# Designing a minibinder against a TIGR03899 family protein

The target is a TIGR03899 family protein from *Moritella*.

Target sequence: MSGNNTNINKVESNILNSIQQLRKVSKDRGIDGMLTVNKHTTFEHRAIQRVNQEQIKQQQNLESIVVRANNFCDDVTSEVIDPDWLSAFMSMAKDISGPHMQTLWGKIFALELSHSGSFSVKSLRTLNQMTQREAQMFQVACNLSSQVGYDTNRKIILNCQNTNKSFLLFNKPQFKSINLGRHKLPYSSFLTLSELGLIHNNELEMVNLPRDKDLPINYGEEKLTVKVKNRSSRMKYYRFTNIGDELAKLIPHENNHEYFSELTSHLHNAFYF

Starting binder sequence: MSDKKDEFGLTTPEDDMKVYLQMVGNTDSPKDKRSIGQMARDFLEEYPDDKPARKLYKEIASIVLAS

All structures and binding effects described here are computed and would need testing by experiment.

## Trial 1: E7D/V19L/F43N

Against the starting design, E7D/V19L/F43N is predicted to be severely damaging. In the binder's N-terminal loop, the shorter D7 loses the hydrogen bond to target H100. In helix 2, N43 only grazes target P99, where F43 rested. L19 in helix 1 adds target V67, but the binder moves and its L10 leaves target T103 and L104. No single replacement can be blamed.

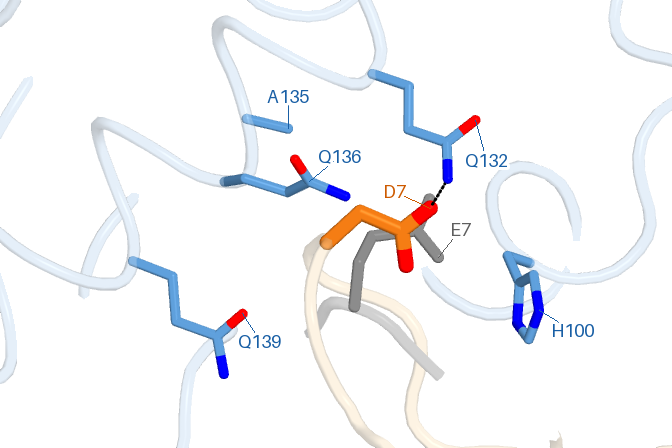
E7D near target H100, Q136 and Q139, with the old side chain gray, the new one orange and target residues blue. Dashes in these pictures mark polar contacts in a single prediction; the discussion ignores those that don't recur across predictions.

## Trial 2: D6N/T11S

D6N/T11S is predicted to be tolerated, with no clear change. Binder N6 lies against target H100 as D6 did, while S11, lacking threonine's methyl group, has only faint contact with target T103. The starting design stays.

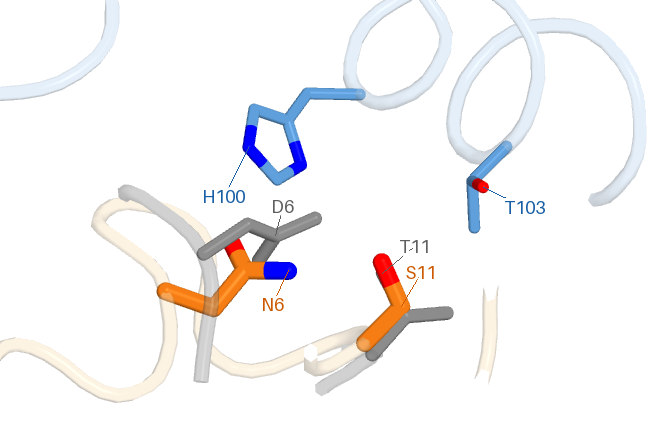
D6N and T11S beside target H100 and T103.

## Trial 3: E7W/Y20I

For E7W/Y20I, the prediction is a tolerated change, and neither replacement is kept. Binder W7 trades a hydrogen bond to target H100 for broad contact with H100, M101, T131, Q132 and A135. Binder I20 loses tyrosine's light touch on target R68 and P99. A gain and a loss may cancel, though this trial cannot separate them.

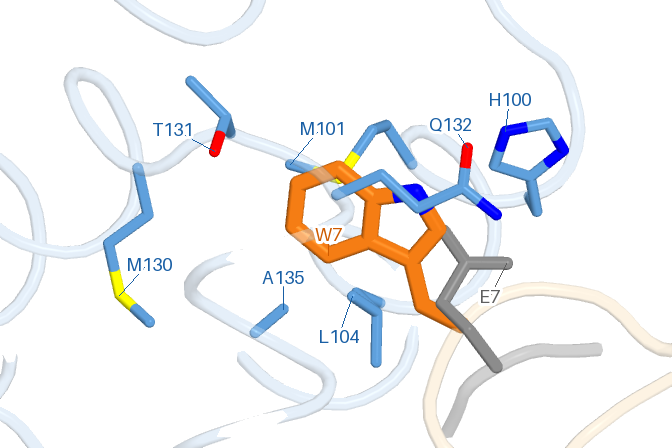
E7W among target H100, M101, T131, Q132 and A135.

## Trial 4: F8M/L10F/F43I

F8M/L10F/F43I is predicted to be highly damaging. Binder F8 sits in a nonpolar patch formed by target M101, L104, A135 and I251, whereas M8 meets target Q136 instead. The binder repositions, with its F10 taking over target L104 and A135 and its I43 still reaching target P99. An aromatic ring at position 10 may be a poor substitute for one at 8.

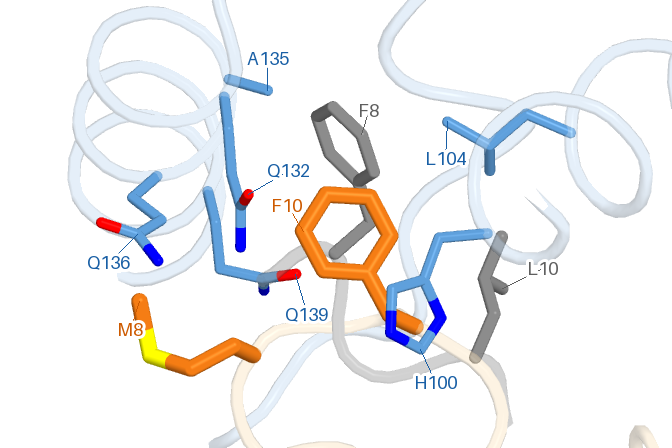
F8M and L10F near target H100, L104, A135 and Q136, with the old binder superimposed on the new pose.

## Trial 5: E7W/T11S/D16E

Together, E7W/T11S/D16E are predicted to be strongly advantageous, giving a new best design so far. As the binder resettles, its W7 spreads over target M101, M130, T131, Q132 and A135, and its S11 hydrogen-bonds to target H100. In helix 1, E16 keeps the salt bridge to target R68 and adds a hydrogen bond to target T103, plausibly through its longer reach. E7W and T11S each appeared in neutral trials, which suggests that D16E or the combination matters.

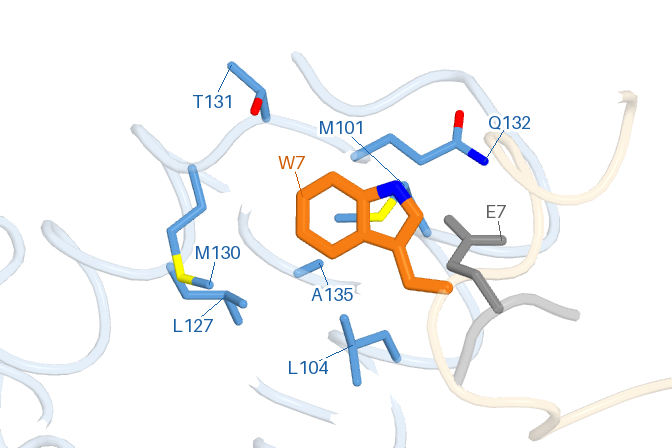
E7W against target M101, M130, T131, Q132 and A135.

## Trial 6: L10V/Y20F

L10V/Y20F is predicted to be advantageous, and both replacements are carried forward. The smaller binder V10 keeps target L104 and exchanges K107 and P252 for T103. Without tyrosine's hydroxyl, binder F20 settles against target P99, a pairing that suits aromatic rings. Binder W7 also gains target L104. Either replacement could account for the benefit.

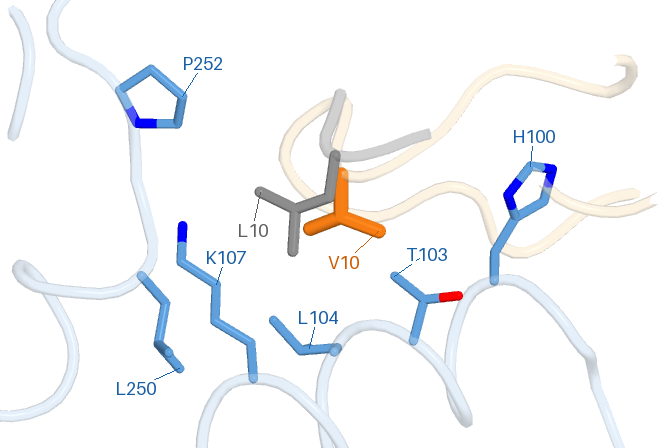
L10V with target T103, L104, K107 and P252.

## Trial 7: D3S/E45S

The pair D3S/E45S is predicted to be tolerated and is not retained. Neither acidic binder residue has a stable contact to lose. S3 merely brushes target Q132 and S45 stays off the interface, consistent with the neutral result.

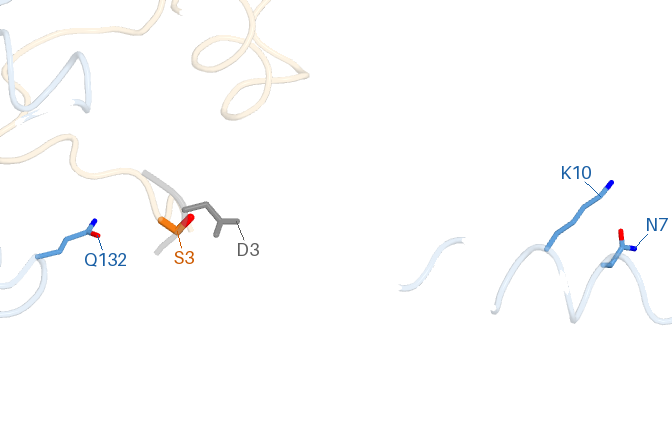
D3S near target N7, K10 and Q132.

## Trial 8: F8A/E45R

Compared with the best design so far, F8A/E45R is predicted to be damaging. Binder A8 loses the ring's contacts with target L104, A135, Q139 and I251. The binder moves, and its W7 leaves target L127 and M130. Since position 45 makes no lasting contact in either form, the missing ring is the likelier cause.

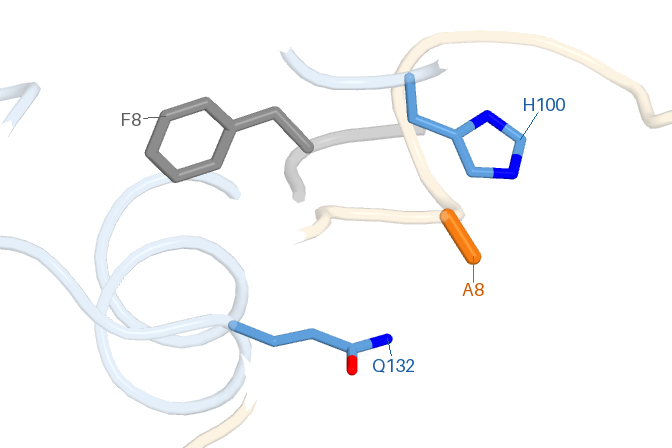
F8A near target H100 and Q132, with the old binder superimposed on the new pose.

## Trial 9: K4S/S11N

K4S/S11N is predicted to be severely damaging. Binder position 4 loses its backbone hydrogen bond to target Q132, and N11 bonds to target T103 in place of H100. Binder W7 and F8 also lose target L127 and Q139, respectively. One or both original bonds may help hold the loop where its rings fit.

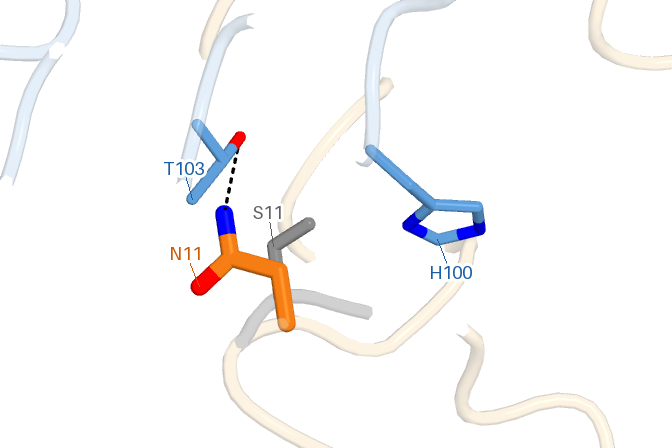
S11N beside target H100 and T103.

## Trial 10: K5E/S11E/M23H

The combination K5E/S11E/M23H is predicted to be highly damaging. Beforehand, binder S11 hydrogen-bonds to target H100, and binder M23 lies against target S64 and V67. The variant makes the loop more acidic and position 23 more polar, but it cannot be placed reliably on the target, so contacts cannot identify the cause.

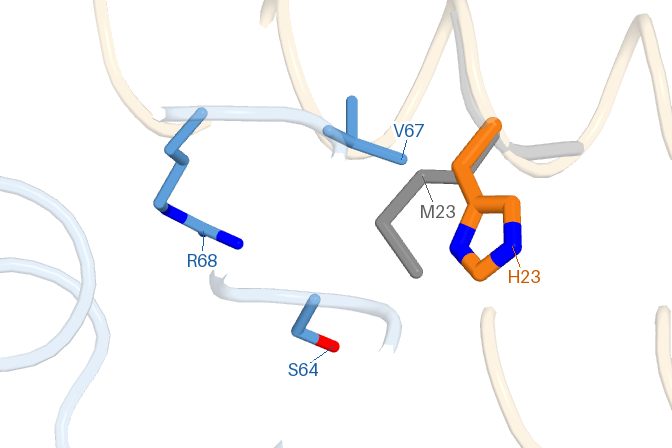
M23H near target S64, V67 and R68, with the variant superimposed on the earlier design's pose.

## Trial 11: W7V/D49L

W7V/D49L is predicted to be damaging. Binder V7 retains target Q132 and A135 and picks up Q136 and Q139, but gives up M101, L104, L127, M130 and T131. Binder position 49 remains outside the interface. Valine is probably too small to cover the surface that tryptophan spans.

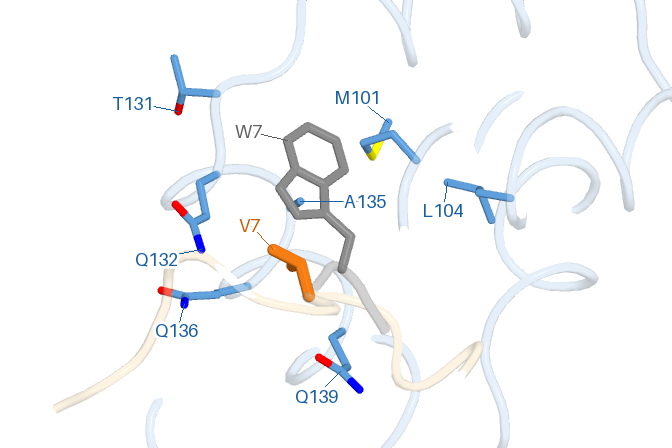
W7V among target M101, L104, Q132, A135, Q136 and Q139.

## Trial 12: D6N

On its own, D6N is predicted to be advantageous, and it joins the best design so far. Binder N6 stays against target H100 and adds a hydrogen bond to it, apparently outweighing a lost bond from the binder's K4 backbone to target Q132. N6 made no such bond in neutral trial 2, so its value seems to depend on the surrounding residues.

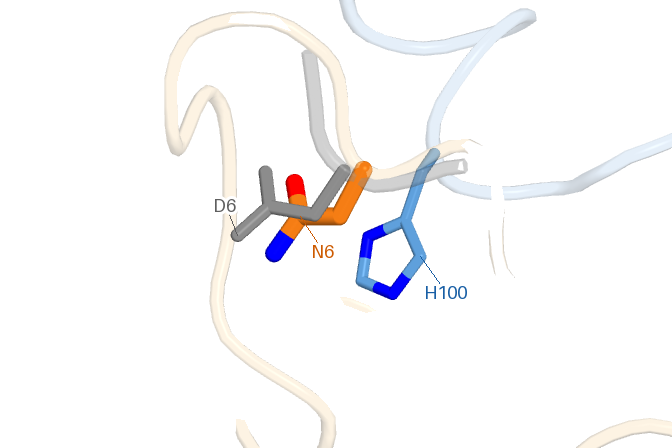
D6N beside target H100.

## Trial 13: E16Q/F43L/R54Y

E16Q/F43L/R54Y is predicted to be severely damaging. Binder Q16 lacks the charge for the salt bridge to target R68, and L43 lacks the ring that met target P99 and H100. Binder R54, in helix 3, had no regular target partner. Either interface replacement could matter, but without a dependable bound model this remains an inference.

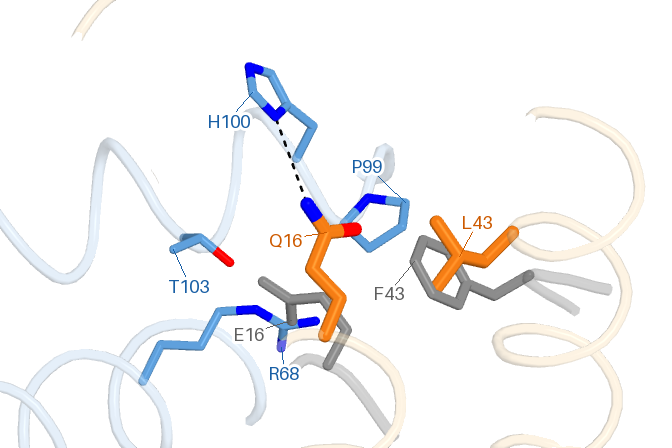
E16Q and F43L with target R68, P99, H100 and T103.

## Trial 14: F8Q/P48V

The replacements F8Q/P48V are predicted to be highly damaging. Binder Q8 leaves the patch around target L104, A135 and I251 and only skims Q136. In the altered pose, binder W7 slides from target T131 and Q132 toward I251. Position 48 stays clear of the target, so a polar amide's mismatch with this patch is the probable cause.

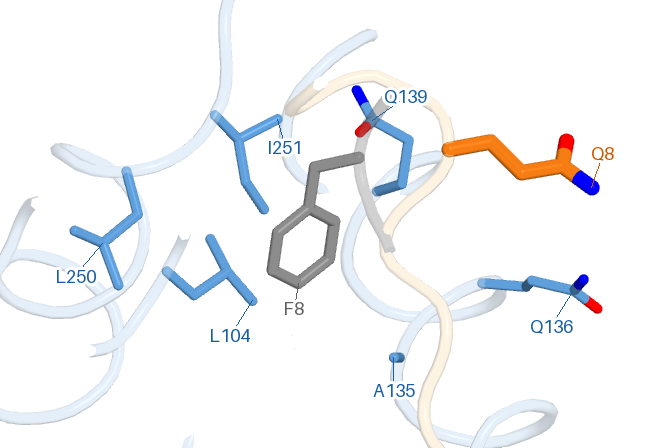
F8Q near target L104, A135, Q136 and I251.

## Trial 15: D3Y/M23Q/R54H

D3Y/M23Q/R54H is predicted to be tolerated, leaving the best design so far unchanged. Binder Y3 reaches target G98 and P99, while binder Q23 keeps target V67 and hydrogen-bonds to S64. Binder H54 has no stable target contact, and M39 loses target Q60. The added contacts bring no clear net gain.

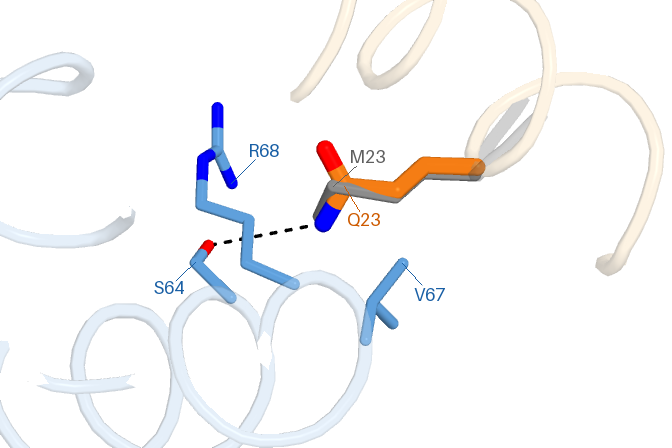
M23Q beside target S64, V67 and R68.

## Trial 16: F8Y

F8Y alone is predicted to be severely damaging. Binder Y8 keeps target L104 and A135 and gains M101, but loses Q139 and I251. The binder is displaced, and its W7 parts from target L127, M130 and T131. The added hydroxyl seems too bulky or too polar for this site, disturbing both rings.

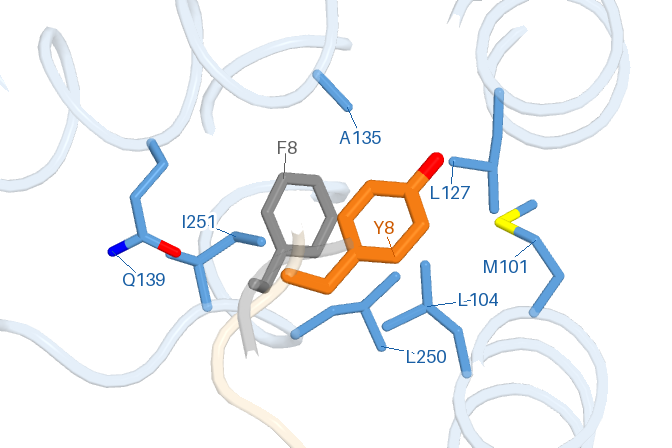
F8Y among target M101, L104, A135, Q139 and I251.

## Trial 17: S35L

S35L is predicted to be tolerated and is not kept. At this position in binder helix 2, serine and leucine both only graze target Q60, so the extra nonpolar surface probably has little to bury against.

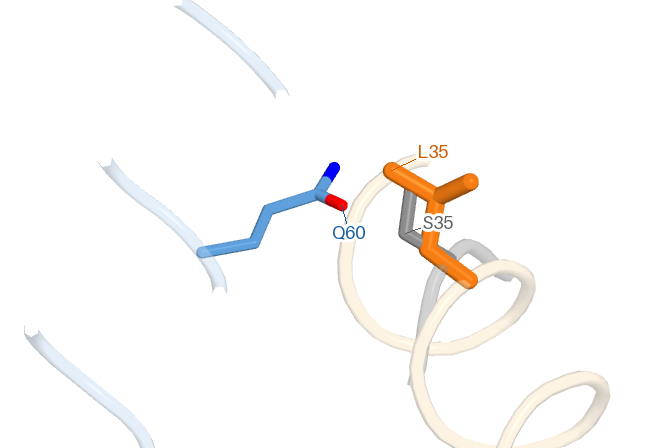
S35L near target Q60.

## The best design overall

The best design carries D6N/E7W/L10V/T11S/D16E/Y20F, from trials 5, 6 and 12. Relative to the start, the set is predicted to be strongly advantageous, and the interface is modelled with confidence.

Final binder sequence: MSDKKNWFGVSTPEDEMKVFLQMVGNTDSPKDKRSIGQMARDFLEEYPDDKPARKLYKEIASIVLAS

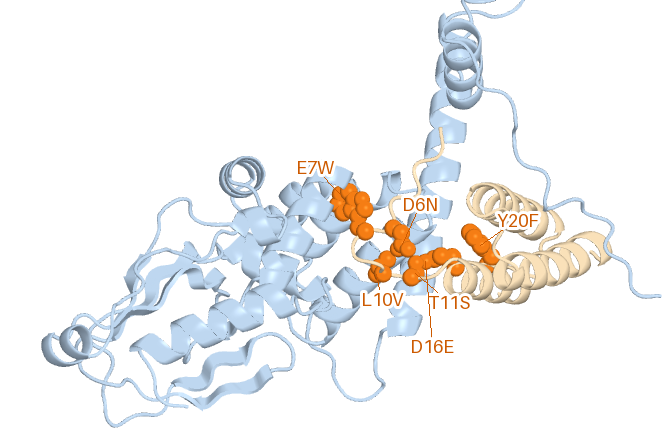
The final complex, with the target pale blue, the binder pale orange and side chains that differ from the start as orange spheres.

## What this target wants from a binder

The predictions favor two adjacent aromatic residues in the binder's loop: W7 spanning target M101, L104, L127 and M130 to Q132, and F8 against target L104, A135, Q139 and I251. Every trial that replaces F8 fares worse, including tyrosine alone.

Around target H100, they favor small, neutral hydrogen-bonding residues, binder N6 and S11, with a compact V10 against target T103 and L104. From the helices, the favored design supplies an acidic E16 that reaches target R68 and T103, and aromatic F20 and F43 against target P99. Of these, only N6 is supported by a single replacement.

The predictions argue against shrinking position 7 or altering F8. Less directly, they discourage enlarging S11, neutralizing E16 or removing the F43 ring. Binder positions 3, 35, 45 and 54 accept some change, as does 23 with glutamine, but without a predicted gain in binding.